# Side-chain replacements in an antibody Fv against a Rhizobiaceae cupin

The target is a cupin from Rhizobiaceae.

Target sequence: MLDADRPTSLRSETLLQSGTSWDGTVCKSYPDGMPEMSLLKITVPANTELPWHDHQMPCAAYVLEGEITIEKQTGEKKMFGKGQGFLEVVETVHRGVTGAMPVELIVFYAGVKDMSLLRARTIEAEAGLR

Starting Fv, numbered sequentially along each chain: VH: QVQLQESGPGLVKPSETLSLTCTVSGFSLRTENLHWVRQAPGKGLEWLGVIFLGELTFYNTPFTSRLTISVDTSKNQFSLKLSSVTAADTAVYYCARDDDWPFDHWGQGTLVTVSS VL: EIVLTQSPDFQSVTPKEKVTITCRASQSVRDQLHWYQQKPDQSPKLLIKHATELESGIPSRFSGSGSGTDFTLTINSLEAEDAATYYCQQTYAMPLTFGQGTKLEIK

Co-folded model of the target and the binder:
């Protein structure tokens, strides 16, 4: 019985593995085109409602610190805190919201050359929310 | 080498739109946060708003109906429009970049006077 | 919104003296408090970030301390070139806000 002194082995921890976004929607294929991947560290201050937007590509996010609520215009929402990964909705209008504390995120965008990481969707969606 | 430089007319008539441009170099407008700050003569600093990632804008509460911040990535330009100006909008206007939120680089500032 | 109150508003100071400037936040901003120096007719210049971190290129006579609601900027052995207006700023919560400023003049 010699297992007590085993050296530390290579380890992995799955933070996210999914073909569905956080709302249960099956993700479509990756966009066609010359790849341009983006990995961002994003800090959102407390008391922030990000403007409504969408993404044309799959995005994976990981919460380094704090918490954020992601909500759709339908009112469906989910909160993510420190240590959680999630797959964002694609081509679906949503926003992030922080409460009393800031959030720090790492976000990976599986994009293509010349594609914006997000698109502001402010015209009709903002008319009733002002 | 990060650089920011404001430009625009120094004199604007009351009720018209103040329009300024910040020309940037040494970083990507698509991945950075860019701010406008102003300072009335003899007064303190007033944060106006920010654009995140070249797309998402936030405006300080008093300005939500009058302020527009936008980006033209092909020209490396970041712009401000403030509508319906009065003498109270006379100030030096600064553009700035944040580095995990403190503003580490500022333009030189441009004075805008609102006068008939 | 988070109000930052600086003290004093104005101080006439003698070179070589130690100077302290305080900034009090109306609620906790943790360490998301930054200090800027603005000389006449110049843009603000970042001095201290995240309450205590000296920005690259800033002289070591400048230091910052505090967390939560009470913060201090210290200039050890003031030099004539330090005559300026000093601002604190919080970036903990939207909207971003600045203190009203503290003007230092050389006696």
């Amino acid at each position: 019985m010699l297992d007590a002194d085993r050296p530390t082995s290579l380890r992995s921890e799955t933070l996210l593995q999914s073909g569905t976004s956080w709302d249960g929607t099956v993700c479509k294929s990756y966009p066609d085109g010359m790849p341009e991947m983006s990995l961002l560290k994003i800090t959102v201050p407390a008391n922030t409602e990000l403007p409504w937007h969408d993404h044309q590509m799959p995005c994976a996010a990981y919460v380094l610190e704090g918490e954020i609520t992601i909500e759709k215009q339908t009112g469906e929402k989910k909160m993510f805190g420190k240590g959680q990964g999630f797959l964002e909705v694609v081509e679906t209008v949503h926003r992030g919201v922080t409460g009393a504390m800031p959030v720090e995120l790492i976000v990976f965008y599986a994009g293509v050359k010349d594609m914006s990481l997000l698109r502001a969707r402010t015209i009709e969606a903002e008319a009733g929310l002002r | 080498q990060v650089q920011l430089q404001e430009s625009g007319p120094g004199l604007v008539k009351p009720s018209e739109t103040l329009s300024l441009t910040c020309t940037v170099s040494g970083f990507s407008l698509r991945t950075e946060n860019l701010h406008w700050v102003r300072q009335a003569p003899g007064k303190g600093l007033e944060w106006l708003g920010v654009i995140f990632l070249g797309e998402l804008t936030f405006y300080n509460t008093p300005f939500t109906s009058r302020l527009t911040i936008s980006v033209d990535t092909s020209k490396n330009q970041f712009s401000l429009k403030l509508s319906s100006v009065t003498a109270a909008d006379t100030a030096v206007y600064y553009c700035a970049r944040d580095d995990d939120w403190p503003f580490d680089h500022w333009g030189q500032g441009t004075l805008v006077t609102v006068s008939s | 919104e988070i109000v930052l109150t600086q003290s004093p508003d104005f101080q006439s100071v003698t070179p070589k003296e130690k100077v302290t400037i305080t900034c009090r936040a109306s609620q906790s901003v943790r360490d998301q408090l930054h200090w800027y120096q603005q000389k006449p007719d110049q843009s603000p210049k970042l001095l201290i970030k995240h309450a205590t971190e000296l920005e690259s290129g800033i002289p070591s006579r400048f230091s910052g301390s505090g967390s939560g609601t009470d913060f201090t900027l210290t200039i050890n052995s003031l030099e004539a070139e330090d005559a300026a207006t000093y601002y604190c700023q919080q970036t903990y919560a939207m909207p971003l806000t600045f203190g009203q400023g503290t003007k230092l003049e050389i006696k």

Every structure and binding effect described here is predicted by computation rather than measured.

(1) Isoleucine in place of VH Leu56, in CDR-H2, is compared with the parent (the best design so far), and the predicted advantage goes to the parent. Leucine lies against target Pro51, His53, Leu118 and Ala120, whereas isoleucine keeps all but His53. Branching nearer the backbone probably fits this surface less well.

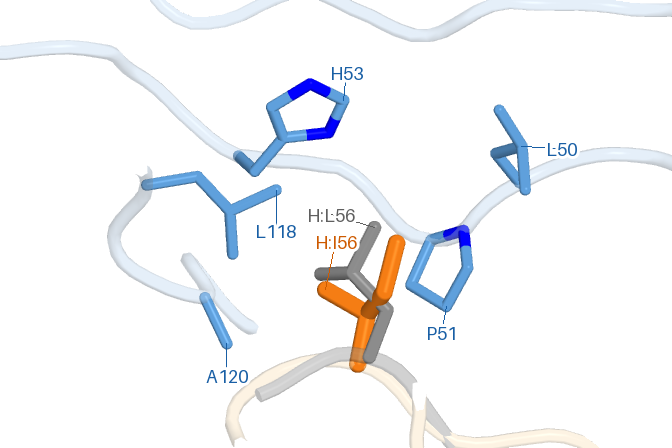
Isoleucine (orange) replaces VH Leu56 (gray), with target Leu50, Pro51, His53, Leu118 and Ala120 in blue. Throughout, dashed lines are the polar contacts of just the one model drawn; the description keeps to bonds found in a majority of the models.

(2) With asparagine in place of VL Tyr92, in CDR-L3, the Fv is predicted to grip the target worse. The backbone hydrogen bond to target Ala46 and the contact with Pro102 survive. Packing against target Ala46 and a hydrogen bond to the Ala100 backbone are lost, as is the bond from VL Met94 to target Asn47.

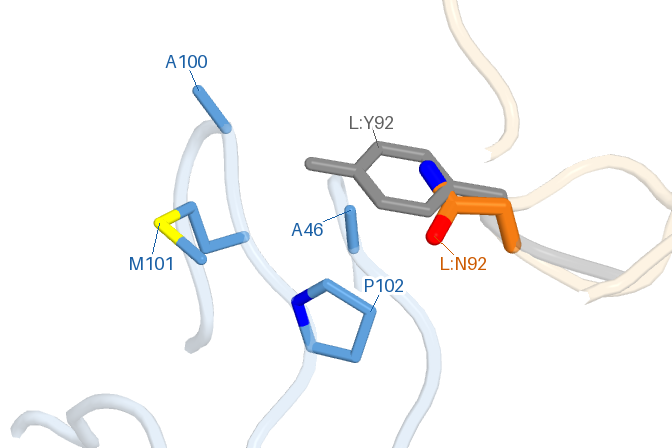
Asparagine replaces VL Tyr92 near target Ala46, Ala100, Met101 and Pro102.

(3) With methionine in place of VL Tyr92, the modelled Fv appears to bind less tightly. It loses the same contacts as the asparagine candidate. Hydrophobicity alone therefore seems insufficient, and a broad ring may be needed to cover target Ala46 and Pro102 together.

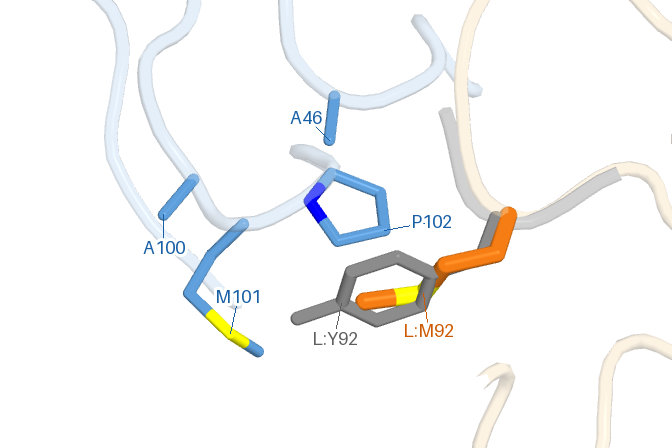
Methionine replaces VL Tyr92 near target Ala46, Ala100, Met101 and Pro102.

(4) With valine in place of VH Leu53, in CDR-H2, predicted binding deteriorates. Leucine reaches Leu40 on a target strand, while the shorter valine only grazes target Leu118. VH Glu55 also loses its hydrogen bond to the backbone of target Ala120.

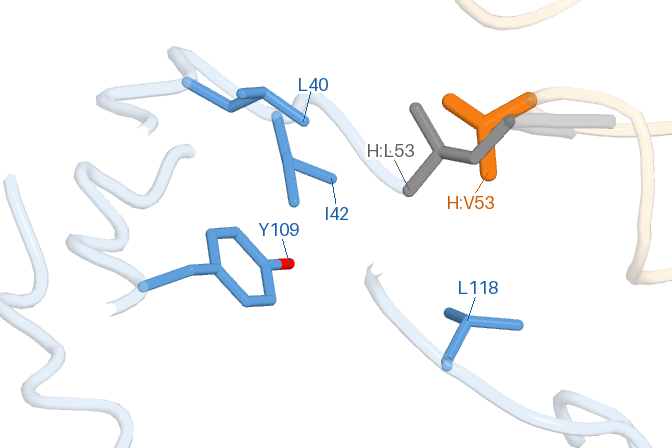
Valine replaces VH Leu53, shown with target Leu40, Ile42, Tyr109 and Leu118.

(5) Isoleucine in place of VL Ala93, in CDR-L3, leaves the computed advantage with the parent. The larger side chain keeps alanine's contact with target Ala46 and adds Asn47, but the VL Met94 backbone no longer bonds to that asparagine. The added bulk may disturb the close fit between the loops.

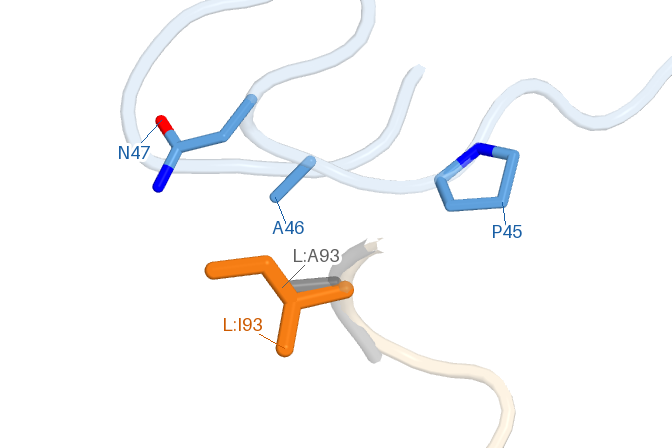
Isoleucine replaces VL Ala93 beside target Pro45, Ala46 and Asn47.

(6) With tyrosine in place of VH Trp101, in CDR-H3, the Fv is expected to grip the target about the same. Either residue rests against target Thr43 and Pro45 and hydrogen-bonds to the Thr43 backbone. An aromatic ring bearing a hydrogen-bond donor seems sufficient, and the parent keeps tryptophan.

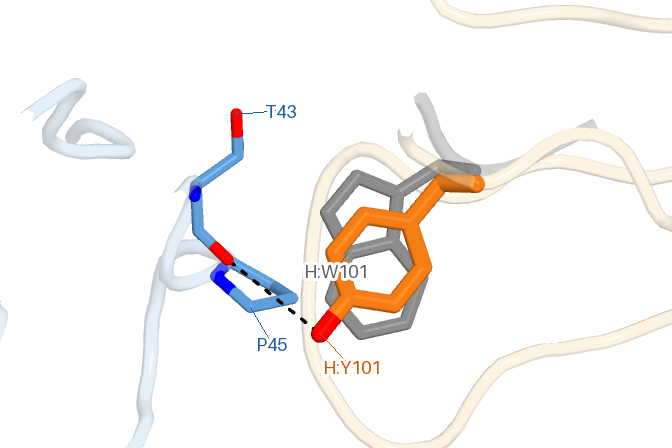
Tyrosine replaces VH Trp101 beside target Thr43 and Pro45.

(7) With glutamine in place of VL Met94, in CDR-L3, the modelled Fv appears to bind about as tightly. Glutamine retains the packing against target Pro45 and the backbone bond to Ala46, and also meets Thr48. That gain may offset losing the bond to target Asn47 and the contact between VH Phe52 and target Leu50. Methionine stays.

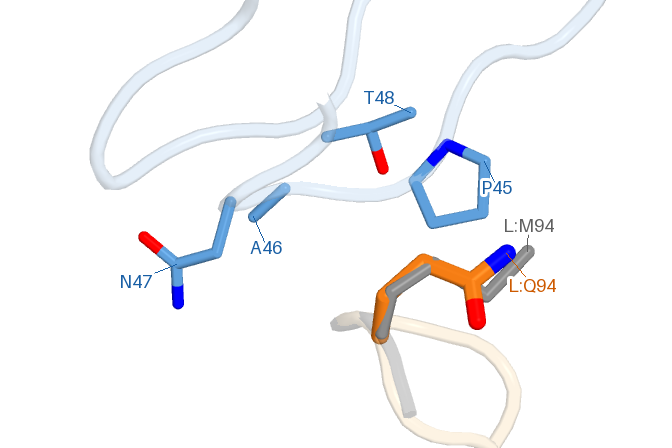
Glutamine replaces VL Met94 along target Pro45, Ala46, Asn47 and Thr48.

(8) After serine is put in place of VH Leu56, computed binding deteriorates. Leucine's packing against target Pro51, His53, Leu118 and Ala120 gives way to faint contact with Glu49, Leu50 and Pro51, and VH Glu55 loses its bond to target Ala120. Taken with candidate 1, this suggests that the site needs leucine's shape as well as its nonpolar bulk.

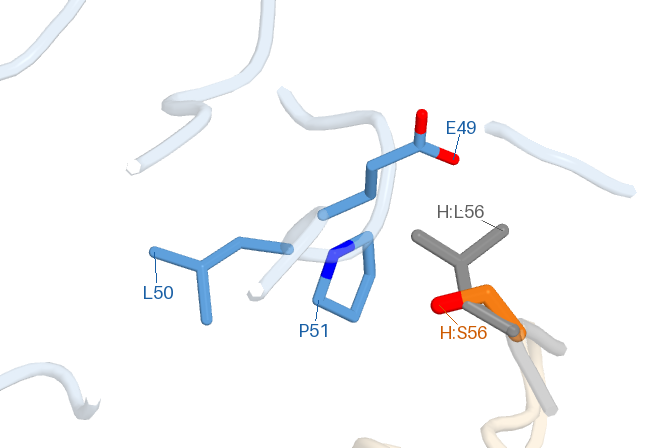
Serine replaces VH Leu56 near target Glu49, Leu50 and Pro51, with the parent overlaid on the new pose.

(9) Leucine in place of VH Asp100, in CDR-H3, is predicted to tie with the parent. Aspartate hydrogen-bonds to target Thr43, whereas leucine leans on nearby Lys41. Nonpolar contact apparently compensates for the polar one, and aspartate is retained.

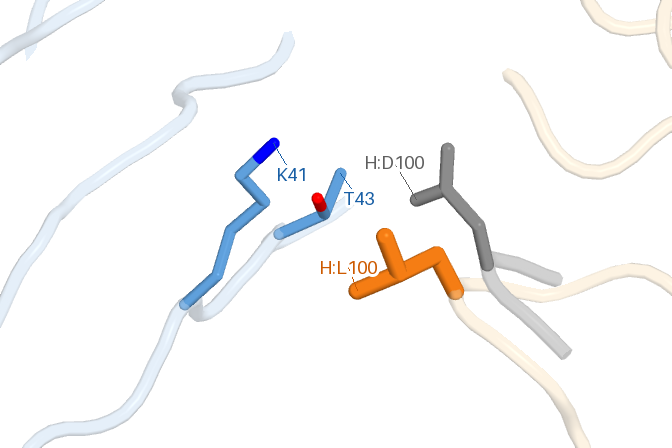
Leucine replaces VH Asp100 beside target Lys41 and Thr43.

(10) With phenylalanine in place of VL Met94, the predicted grip on the target is about the same. The ring covers target Pro45 and Thr48, but the backbone's hydrogen bonds to Ala46 and Asn47 disappear, along with the packing of VH Phe52 against target Leu50. Those bonds seem dispensable when packing at this position is maintained. The parent is unchanged.

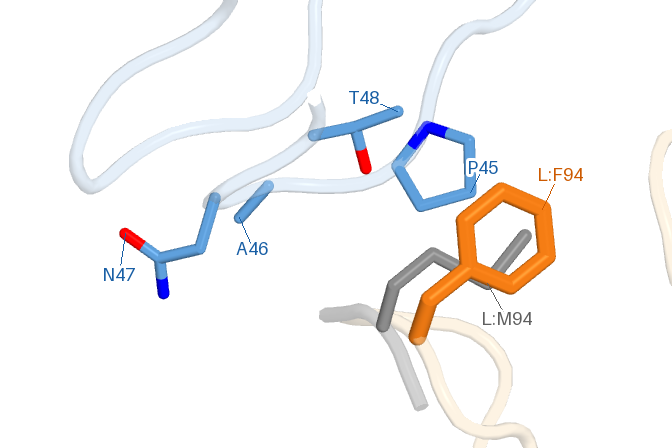
Phenylalanine replaces VL Met94 along target Pro45, Ala46, Asn47 and Thr48.

(11) With leucine in place of VH Phe52, in CDR-H2, the Fv is expected to bind about as tightly. Phenylalanine sits against target Leu50, which leucine only brushes, so the ring's contact seems to bring little net benefit. The replacement is not carried forward.

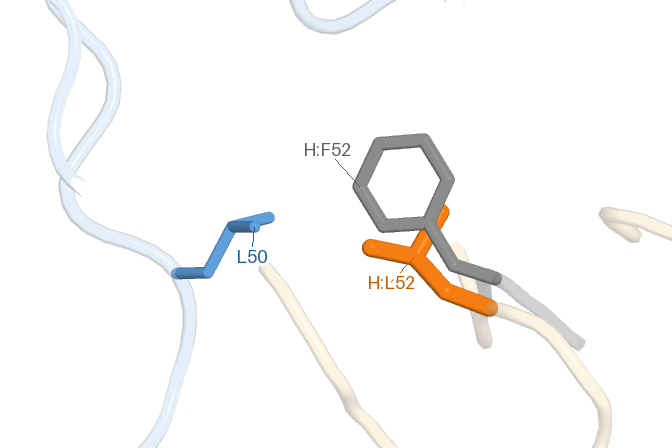
Leucine replaces VH Phe52 near target Leu50.

(12) With isoleucine in place of VH Phe52, predicted binding improves, and this candidate becomes the parent. Like leucine, isoleucine exchanges the ring's packing against target Leu50 for a marginal contact. The contacts do not explain why isoleucine fares better.

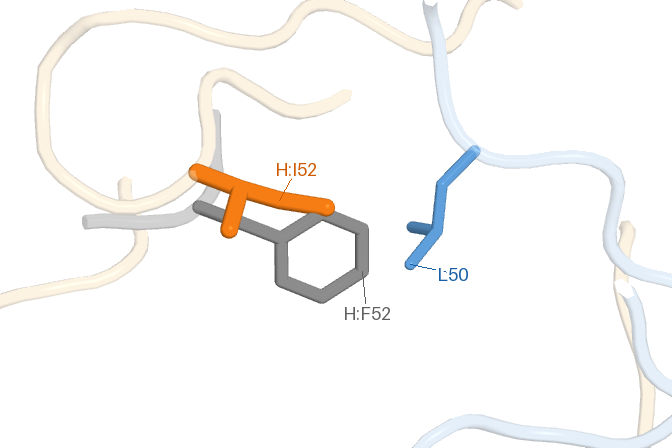
Isoleucine replaces VH Phe52 near target Leu50.

(13) When tyrosine in place of VL Gln32, in CDR-L1, is set against the parent, the predicted advantage goes to the candidate. Glutamine has no consistent partner on the target, whereas tyrosine lies against target Pro102 and hydrogen-bonds to Glu104. The gain plausibly comes from a ring that suits proline's nonpolar face and a hydroxyl that suits the carboxylate. VH Glu55 also picks up contact with target Arg119. The new parent carries VH Ile52 and VL Tyr32.

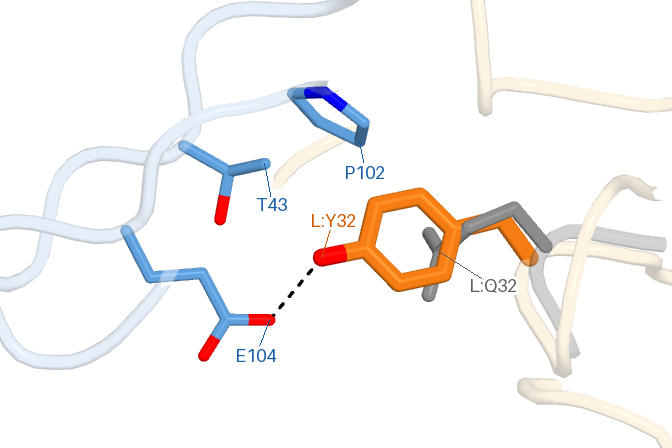
Tyrosine replaces VL Gln32 near target Thr43, Pro102 and Glu104.

(14) With arginine in place of VL Met94, the Fv is predicted to grip the target far worse. In this parent, methionine contacts target Pro45 and Thr48, and its backbone bonds to Ala46 and Asn47. Arginine keeps only the Ala46 bond, and a new hydrogen bond from VH Thr68 to target Arg130 does not make up the loss. The tolerated residues here are all uncharged and cover target Pro45, which suggests that a long, charged side chain cannot settle against this loop.

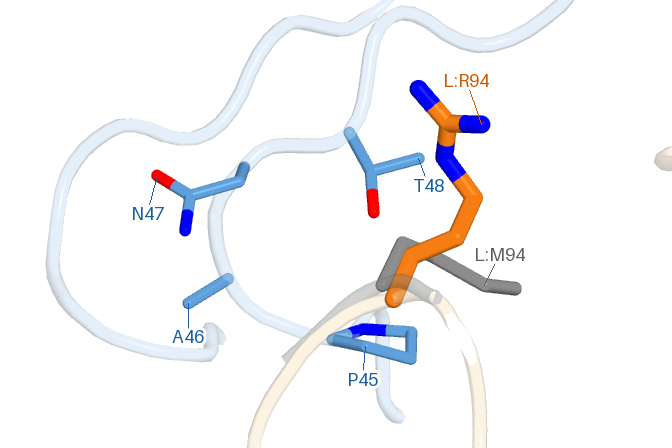
Arginine replaces VL Met94 along target Pro45, Ala46, Asn47 and Thr48.

(15) With valine in place of VH Leu53, now in the current parent, the modelled Fv appears to bind far less tightly. Valine settles against target Leu118 and VH Arg30 gains a salt bridge to target Glu36, yet contact with target Leu40 is again missing. That loss, shared with candidate 4, points to the importance of reaching Leu40, although it does not explain the larger penalty here.

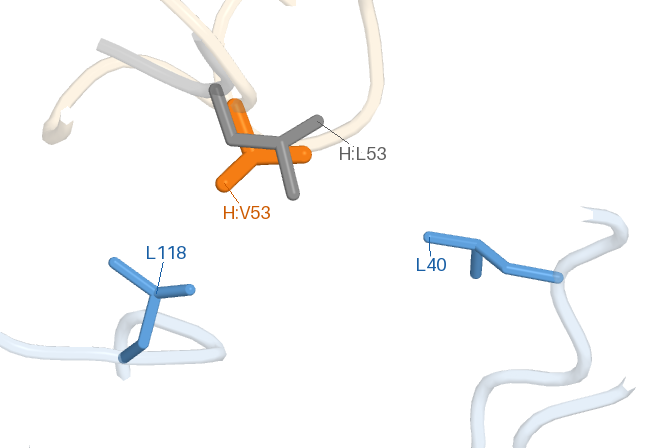
Valine replaces VH Leu53, shown with target Leu40 and Leu118.

(16) With phenylalanine in place of VL Tyr92, computed binding remains comparable. The ring preserves packing against target Ala46 and Pro102, and the backbone bond to Ala46 holds. It also reaches target Met101, as does VL Arg30, while VH Leu53 gains target Leu118. Alongside candidates 2 and 3, this implies that the ring matters more than the hydroxyl. Tyrosine is kept.

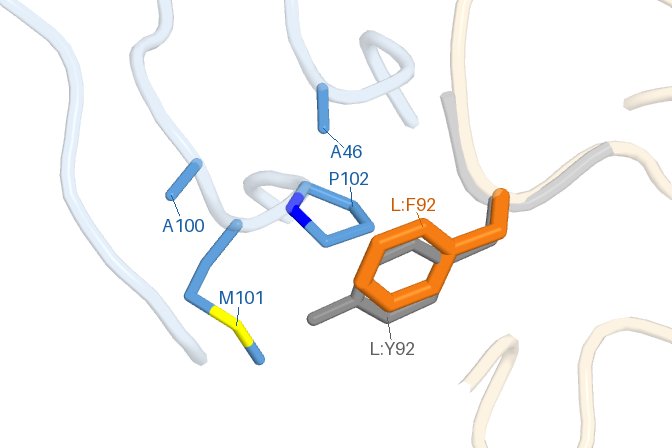
Phenylalanine replaces VL Tyr92 near target Ala46, Ala100, Met101 and Pro102.

(17) Leucine in place of VH Phe58, in CDR-H2, holds the predicted advantage over the parent and is carried forward. Phenylalanine rests on target Thr48, whereas leucine only skims Thr48, Glu49, Leu50 and Pro51. A smaller side chain may ease crowding along this loop, but the contacts alone do not account for the gain.

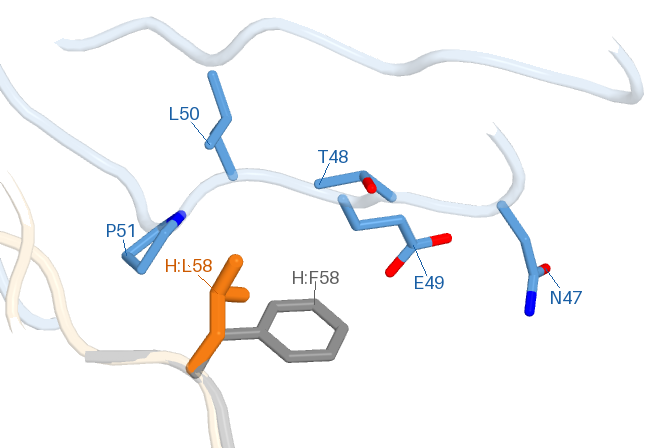
Leucine replaces VH Phe58 along target Asn47, Thr48, Glu49, Leu50 and Pro51.

Candidate 17 is the best design overall, combining VH Ile52, VH Leu58 and VL Tyr32. It is predicted to bind far better than the starting Fv, and its interface is modelled with confidence.

Final Fv: VH: QVQLQESGPGLVKPSETLSLTCTVSGFSLRTENLHWVRQAPGKGLEWLGVIILGELTLYNTPFTSRLTISVDTSKNQFSLKLSSVTAADTAVYYCARDDDWPFDHWGQGTLVTVSS VL: EIVLTQSPDFQSVTPKEKVTITCRASQSVRDYLHWYQQKPDQSPKLLIKHATELESGIPSRFSGSGSGTDFTLTINSLEAEDAATYYCQQTYAMPLTFGQGTKLEIK

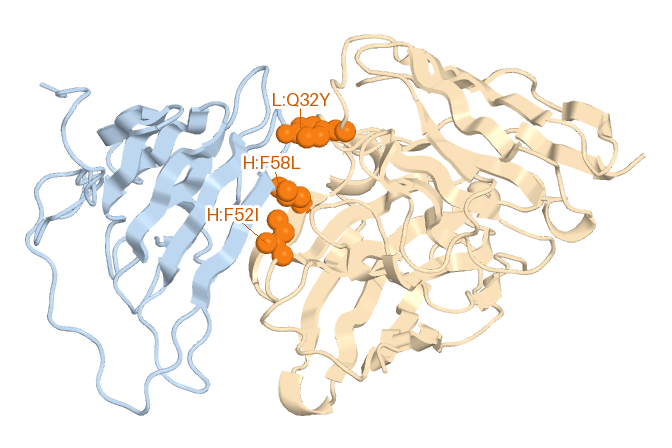
The final complex shows the target in pale blue and the Fv in pale orange, with side chains that differ from the start as orange spheres.

In CDR-H2, the predictions favor VH Leu53 to reach target Leu40 and VH Leu56 to cover target Pro51, His53, Leu118 and Ala120, with VH Glu55 bonding to the Ala120 backbone. They prefer isoleucine at VH 52 and leucine at VH 58 over phenylalanine, despite lighter contact. In CDR-H3, VH 101 accepts tryptophan or tyrosine against target Thr43 and Pro45, and VH 100 accepts aspartate or leucine.

On the light chain, they favor VL Tyr32 against target Pro102 and Glu104, an aromatic ring at VL 92 spanning target Ala46 and Pro102, the small VL Ala93, and an uncharged side chain at VL 94 that covers target Pro45. They disfavor valine at VH 53, isoleucine or serine at VH 56, loss of the ring at VL 92, isoleucine's bulk at VL 93 and arginine at VL 94.